# Antibody Fv variants against a Burkholderiales antirestriction protein

The target was an antirestriction protein from Burkholderiales: MPETTQAESLVPVARLVSDAERMDFLPFYFGPRLMALGEHEVYCWMGELCKDYRGGFWNFYEVSNGGFYMAPATAQRFQVAVEGNGFEGELSADAAGIVATLFTLSHLCFAEGAKGDGGAALVDSFHALRDFVSTHPEAALILRAID

The starting Fv, numbered sequentially along each of VH and VL, was: VH: EVQLVQSGAEVKKPGASVKVSCKASGYTITSYEIYWVRQAPGQGLEWIGEINPQRGATNFNEKFKSRATLTVDTSTSTAYLELSSLRSEDTAVYYCARLRRRDYWGQGTLVTVSS VL: DIQMTQSPSSLSASVGDRVTITCKASQNIRRQLAWFQQKPGKAPKGLIRSVSRLLSGVPSRFSGSGSGTDFTLTISSLQPEDFATYYCQQSYATPWTFGQGTKVEIK

Backbone model:
Amino acid sequence: MPETTQAESLVPVARLVSDAERMDFLPFYFGPRLMALGEHEVYCWMGELCKDYRGGFWNFYEVSNGGFYMAPATAQRFQVAVEGNGFEGELSADAAGIVATLFTLSHLCFAEGAKGDGGAALVDSFHALRDFVSTHPEAALILRAID
Amino acid sequence: EVQLVQSGAEVKKPGASVKVSCKASGYTITSYEIYWVRQAPGQGLEWIGEINPQRGATNFNEKFKSRATLTVDTSTSTAYLELSSLRSEDTAVYYCARLRRRDYWGQGTLVTVSS
Amino acid sequence: DIQMTQSPSSLSASVGDRVTITCKASQNIRRQLAWFQQKPGKAPKGLIRSVSRLLSGVPSRFSGSGSGTDFTLTISSLQPEDFATYYCQQSYATPWTFGQGTKVEIK
Repeated sequence: MPETTQAESLVPVARLVSDAERMDFLPFYFGPRLMALGEHEVYCWMGELCKDYRGGFWNFYEVSNGGFYMAPATAQRFQVAVEGNGFEGELSADAAGIVATLFTLSHLCFAEGAKGDGGAALVDSFHALRDFVSTHPEAALILRAID
Repeated sequence: EVQLVQSGAEVKKPGASVKVSCKASGYTITSYEIYWVRQAPGQGLEWIGEINPQRGATNFNEKFKSRATLTVDTSTSTAYLELSSLRSEDTAVYYCARLRRRDYWGQGTLVTVSS
Repeated sequence: DIQMTQSPSSLSASVGDRVTITCKASQNIRRQLAWFQQKPGKAPKGLIRSVSRLLSGVPSRFSGSGSGTDFTLTISSLQPEDFATYYCQQSYATPWTFGQGTKVEIK
């Protein structure tokens, strides 16, 4: 959001993408060349991070500052373990999805298919999503998980 | 099928007001902001303002803030732009739009202000 | 207000040509830049948001690039339906200003 806007929200807000708008989400945010890989990577990261993840339906979210994420559509809480930094903790499906999405965006920004402006857009989305995390109820856990 | 259908052309005298309607169908009007843009004959595009229909919050181009009012009637799924104290410079086609991953635009409403 | 200056103001091209339109902002707008297409007597149509993200239903021959103050819209192989006026718009600081337009005409 622009700094000079007198928007009703100075804090980023997430909005659930409706069923009617789901088909446009992945091509828009990941771009046509990376949308299949991006979606696959999110699910792969979820499976890598959460031993108790067993698939299911995912919600798509847009953040008012240009960020986006995907998260399992469940009230289940997940035991998240990040091998590289030693993080272990319990997160909501929403928070775990944010973590999986952040790992995906970080990885894809440097992929061969993300060179040029496509990659720049993914970098923007990463930073926007990370900014959104600072206002999330589970911010401390999310930030440690992605360290 | 998402559609935005605007009210018909208006001819007004300087000093009058105009109220342009924009009826939304094919989606829930409270889910997306409504933008208002105008285009004077032979000229480019000018942003007027926007309204968040769920909260009623508005954001205006300062040029119009004292004369423009944006509202939404959720029961009829209709957005309104009211522009007061009209001048000849306000002669333009006025558009409403929903601008996201897909663009939907009204057909435009010509407002002519002549003495 | 942030001024958006497009170049050229008009151009003539043939079907199949690669067309490039530039847009310069009077100050750094990061990547808060959109492109619109407008045909005579019709409402504008969004093409691109955030420099390079194509809107749904926009053909892949359209692409955008740039950051900061200098931005480009490219049509890789011009089609008959692409003869129109093109506008850039910044959404970095209110008011959201448009460029003056670039008219693409048949040669």

All structures, and the effect of every mutation, were inferred from computed predictions rather than measured.

## CDR-H3 and the target's F28 face

Trial 1 combined VH R55->L + VH R101->W + VL R53->V. VH R55 had grazed target E8 and S9. VH R101 had formed salt bridges with target E21 and E62 and lain against D24, F25 and F28, close to the like-charged R15. VL R53 had rested on target F28, Y29 and A121, hydrogen-bonding to the F28 and Y29 backbone and to S125. The prediction suggested much poorer binding. No reliable pose emerged, so the damage could not be assigned to one mutation.

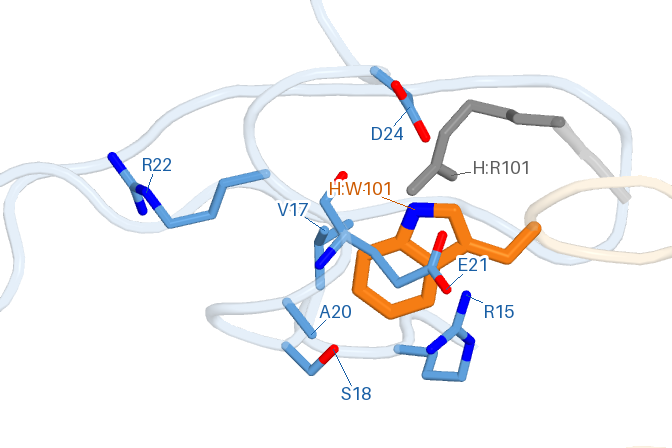
VH R101->W laid onto the earlier pose near target R15, E21 and D24, with the old side chain gray, the new one orange and target residues blue. Each close-up shows one of several predicted models, with close polar atoms joined by dashes; the text follows the consensus of the predictions, so the two can differ.

Trial 2 returned to the start with VH S31->D + VH R101->L + VL A93->S. VH S31 had brushed target R15, VH R101 had the mixed charged and aromatic contacts just described, and VL A93 had no lasting partner. Predicted affinity stood far above that of the starting design, and all three mutations were kept. VH L101 nestled among target V17, E21, D24, F25, F28 and E62, and VL L55 gained contact with F28. VH D31 and VL S93 contributed little directly. Leucine plausibly suited this partly greasy hollow and removed a positive charge near target R15, although the trial did not isolate it.

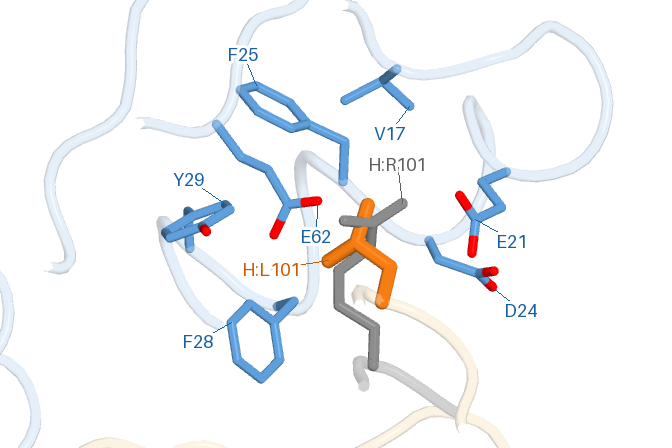
VH R101->L among target V17, E21, D24, F25, F28 and E62.

Trial 3 made VH D31->E + VL R53->E. The aspartate had no stable contact, whereas the arginine lay across target F28, Y29 and A121 and bonded to the Y29 backbone and S125. With these mutations present, the binder's hold was predicted to loosen greatly. The complex could not be placed with confidence. Glutamate cannot donate arginine's hydrogen bonds, which made VL 53 the likelier culprit.

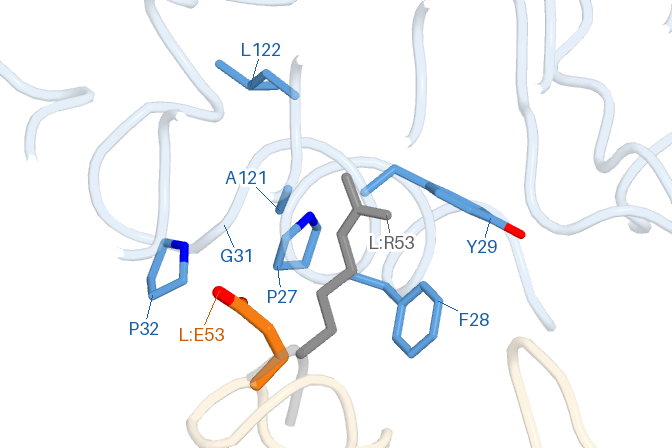
VL R53->E beside target F28, Y29 and A121.

## Around target R15 and along CDR-L2

Trial 4 introduced VH Y32->F + VL S52->K + VL S56->G. VH Y32 had hydrogen-bonded to target E21, VL S52 had skimmed D117 and A121, and VL S56 had bonded to D24. Modelled binding went down sharply. Both hydrogen bonds disappeared, VL K52 leaned on target D117, and VL R53 lost contact with A121. Several small losses may have added up.

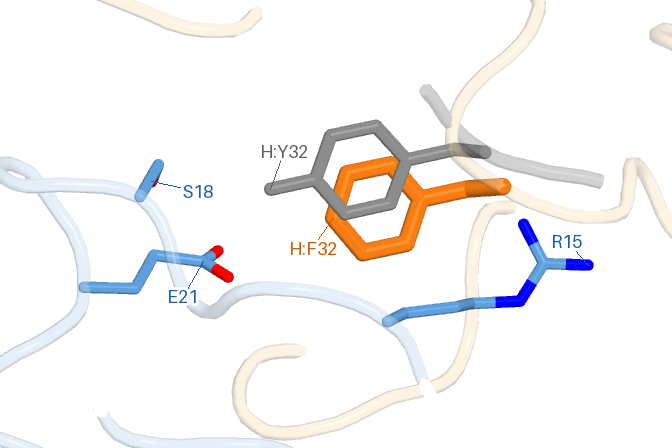
VH Y32->F near target R15, S18 and E21.

Trial 5 paired VH N52->D + VL Y92->S. The asparagine had only just reached target R15, and the tyrosine had no persistent contact. This variant was predicted to bind better and became the best design so far. The pose shifted and VH D52 formed a salt bridge with target R15, while VL S92 stayed clear of the target. The new charge pair was the likely benefit, though the two mutations were not separated.

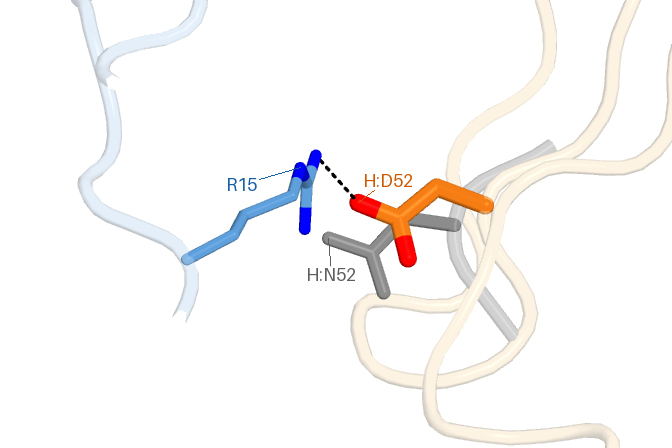
VH N52->D next to target R15.

Trial 6 made only VL R53->F. The arginine now lay on target F28, Y29 and A121, with hydrogen bonds to the Y29 and A121 backbone and to S125. Predicted engagement of the target waned dramatically, and no dependable pose remained. An aromatic neighborhood was evidently not enough for phenylalanine. The site seemed to need arginine's long stem together with its hydrogen-bonding tip.

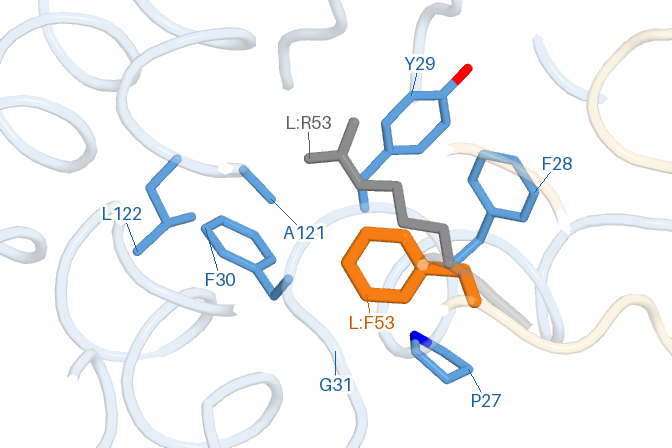
VL R53->F beside target F28, Y29 and A121.

## VH 100 between target R15 and E62

Trial 7 made VH R100->H. The arginine had lain against target R15, despite their shared charge, and formed a salt bridge with E62. The calculation suggested poorer binding. Histidine made only glancing contact with target P2, R15 and E62, the pose moved, and VH R102 lost its bonds to the A20 and E21 backbone. Arginine's reach and pairing with E62 apparently outweighed any repulsion.

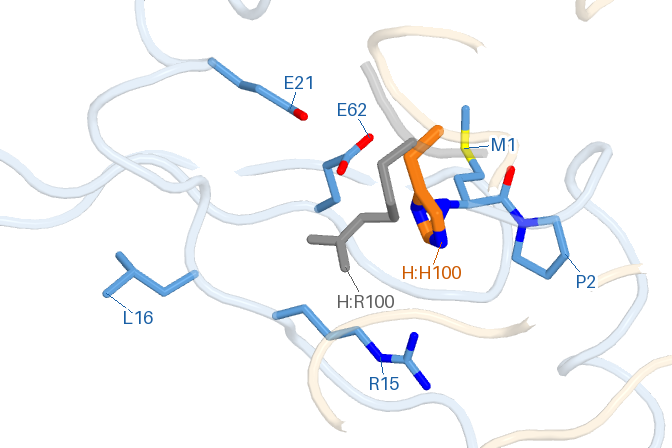
VH R100->H near target P2, R15 and E62.

Trial 8 combined VH R55->S + VH R100->Y. VH R55 had rested on target V13, near R15, and VH R100 had spanned R15 and E62. Computed affinity stood far below that of the best design so far. Serine lost touch with the target, and tyrosine packed against R15 and E62 without a salt bridge. VH Y32 and VH R102 also lost hydrogen bonds to target E21. Packing alone seemed a poor substitute at VH 100, but the serine may have shared the blame.

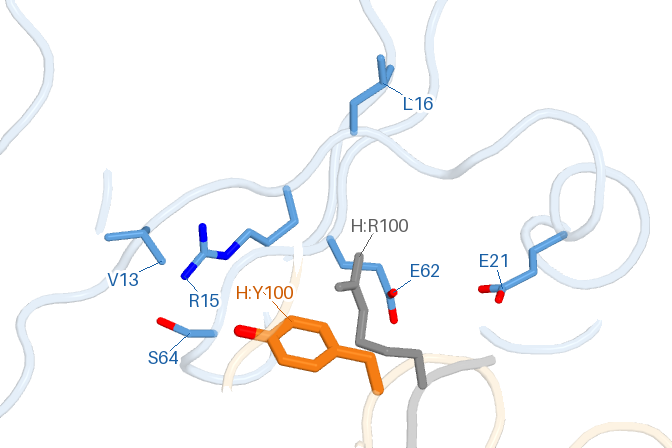
VH R100->Y near target R15 and E62.

## CDR-L2 and the heavy-chain contacts with R15

Trial 9 made VL S52->T + VL R53->T. The serine had grazed target D117, G118 and A121, and the arginine had held its network around Y29, A121 and S125. With both threonines present, the hold was expected to weaken severely. No credible pose was found, probably because threonine was too short to replace the arginine.

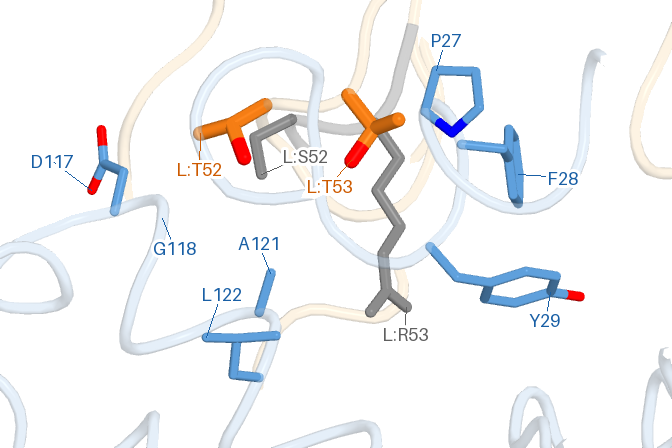
VL S52->T + VL R53->T near target F28, Y29, D117 and A121.

Trial 10 made VL R53->K + VL L54->V, replacing the same arginine and a leucine that brushed target F28. Predicted binding dropped steeply. In a shifted pose, lysine kept target F28 and the S125 hydrogen bond but lost Y29 and A121, while valine still brushed F28. Positive charge alone therefore seemed insufficient. Arginine's flat guanidinium group can serve several acceptors at once.

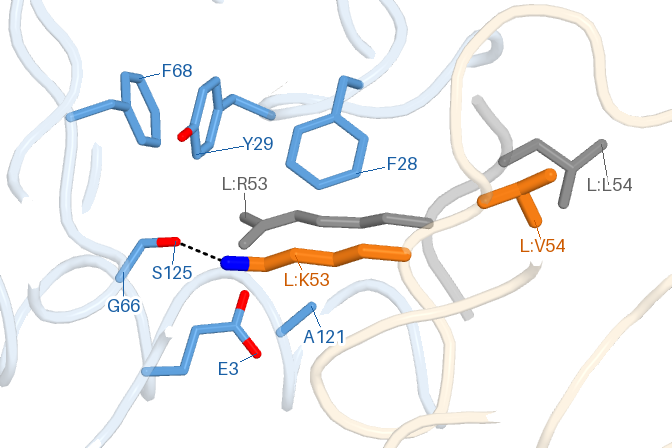
VL R53->K + VL L54->V near target F28, Y29, A121 and S125.

Trial 11 combined VH D52->T + VH R100->I + VL L55->N. The old residues had respectively paired with target R15, bridged R15 and E62, and packed against F28. The variant was predicted to bind far worse. Both salt bridges vanished, leaving threonine grazing target L10 and isoleucine against E62, and asparagine hardly reached F28. Any of these losses could have mattered.

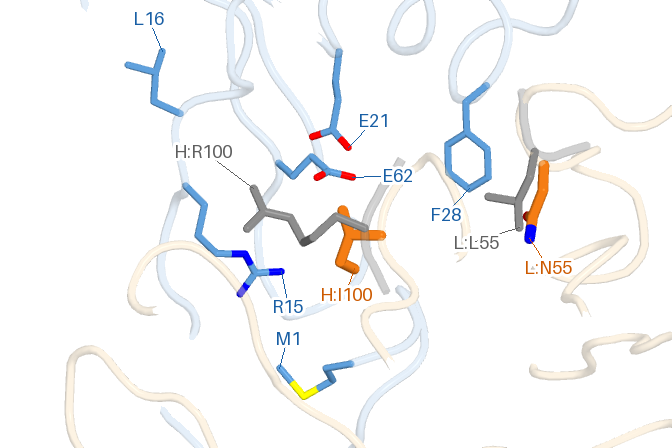
VH R100->I + VL L55->N near target R15, F28 and E62.

Trial 12 introduced VH E33->N + VL V51->A + VL R53->Y. VH E33 had formed a salt bridge with target R15, VL V51 had skimmed D117, and VL R53 had its usual contacts around Y29. Modelled engagement fell away markedly, leaving no trustworthy pose. This echoed the phenylalanine result at VL 53, although losing an acidic partner for target R15 could also have contributed.

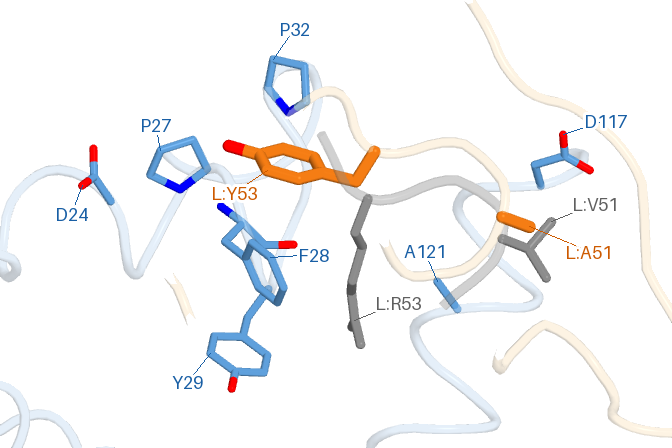
VL V51->A + VL R53->Y near target F28, Y29, D117 and A121.

Trial 13 made VH E33->G + VH R100->E + VL R53->S. These residues had engaged target R15, the R15 and E62 pair, and the patch around Y29, respectively. The prediction pointed to much poorer binding. The pose was unresolved, so any explanation was tentative. Three polar contacts had been changed together, and a glutamate at VH 100 might have repelled target E62.

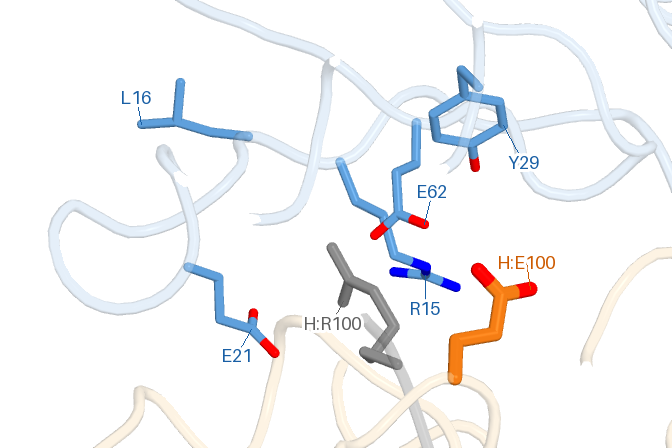
VH R100->E laid onto the earlier pose near target R15, E21 and E62.

Trial 14 combined VL R31->H + VL R53->I + VL L54->Y. VL R31 had formed salt bridges with target D117 and D124 and lain on A120, VL R53 had gripped the Y29 patch, and VL L54 had brushed F28. Predicted affinity stood far below that of the best design so far. The pose shifted, with histidine hydrogen-bonded to target D124 but forming neither salt bridge, isoleucine against G31, and tyrosine grazing P32. A few new VH hydrogen bonds apparently could not compensate for the two arginines.

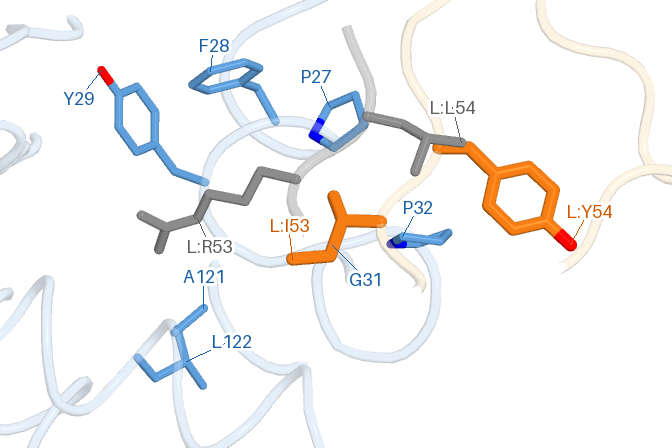
VL R53->I + VL L54->Y near target F28, Y29, G31 and P32.

## The central hollow and its margins

Trial 15 made VH L101->A, trimming the leucine that touched target V17, E21, D24, F25, F28 and E62. With alanine there, the hold was predicted to loosen. Of those contacts only F28 remained, the pose moved, and VH R102 lost its bonds to the target backbone. This single mutation suggested that filling the hollow mattered, beyond simply removing the original charge.

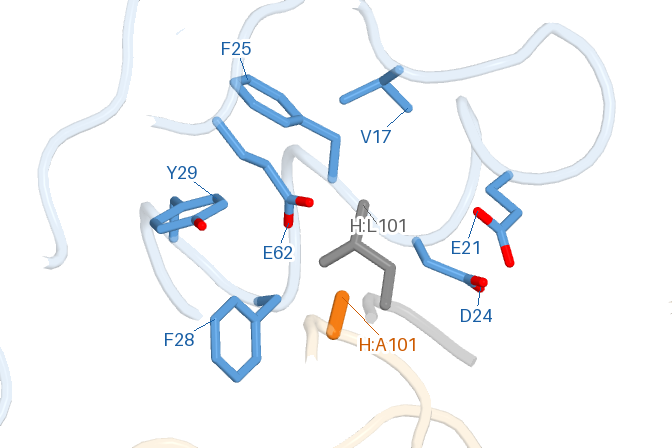
VH L101->A among target V17, E21, F25 and F28.

Trial 16 combined VH T28->D + VL V51->A + VL S52->T. VH T28 had no regular partner, and the two VL residues had lightly touched the area around target D117. Computed binding went down. The pose shifted, VL T52 settled against target D117, and neither other residue made lasting contact. These contacts did not explain the decline. A pose did survive, however, which pointed further toward VL 53 in trials 9 and 12.

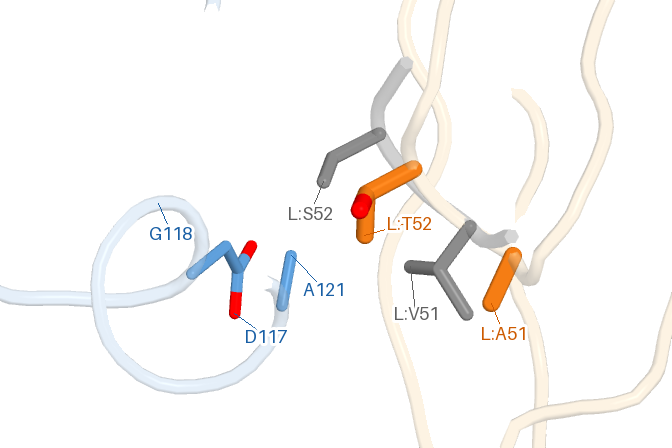
VL V51->A + VL S52->T near target D117, G118 and A121.

Trial 17 made VH Y32->G, removing a side chain that hydrogen-bonded to target S18 and E21. The variant was predicted to bind better, and the mutation was kept. Glycine only grazed target R15, but in the shifted pose VH R100 gained hydrogen bonds to the R15 and L16 backbone and no longer showed a close like-charge approach to R15. VH E33 gave up its salt bridge. Removing the ring, which phenylalanine had retained in trial 4, perhaps gave VH R100 room to settle.

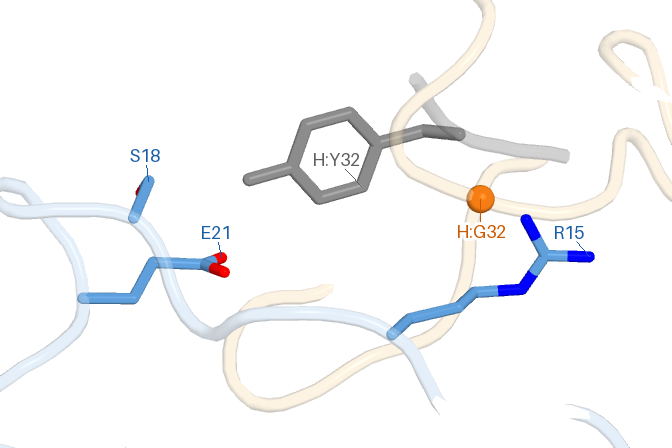
VH Y32->G near target R15, S18 and E21.

## What this target wants from a binder

The best design overall carried VH S31->D + VH Y32->G + VH N52->D + VH R101->L + VL Y92->S + VL A93->S. It had a confidently modelled interface and was predicted to bind far better than the start.

Its sequence was: VH: EVQLVQSGAEVKKPGASVKVSCKASGYTITDGEIYWVRQAPGQGLEWIGEIDPQRGATNFNEKFKSRATLTVDTSTSTAYLELSSLRSEDTAVYYCARLRLRDYWGQGTLVTVSS VL: DIQMTQSPSSLSASVGDRVTITCKASQNIRRQLAWFQQKPGKAPKGLIRSVSRLLSGVPSRFSGSGSGTDFTLTISSLQPEDFATYYCQQSSSTPWTFGQGTKVEIK

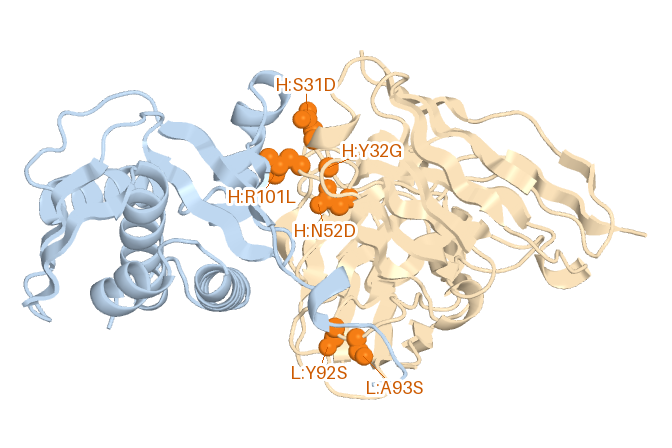
The whole final complex, with the target pale blue, the binder pale orange and side chains that differ from the start as orange spheres.

The predictions favored a hydrophobic center surrounded by polar anchors. Leucine at VH 101 filled the hollow lined by target V17, F25 and F28, with VL L55 and VL R49 also against F28. Arginine was preferred at VL 53, for target F28, Y29, A121 and S125, and at VH 100, for E62 and the R15 and L16 backbone. Every variant that replaced either arginine fared worse, and single mutations supported both. Glycine was favored over tyrosine at VH 32 and, less certainly, aspartate at VH 52 opposite target R15.

The other anchors were never tested alone. VH R98 paired with target E21, VH R102 and VL S56 with D24, and VL R31 with D117 and D124. The predictions argued for keeping these contacts, and against shrinking VH 101 to alanine or trading the arginines at VH 100 and VL 53 for aromatic, shorter or acidic side chains. At VL 53, even lysine appeared inadequate.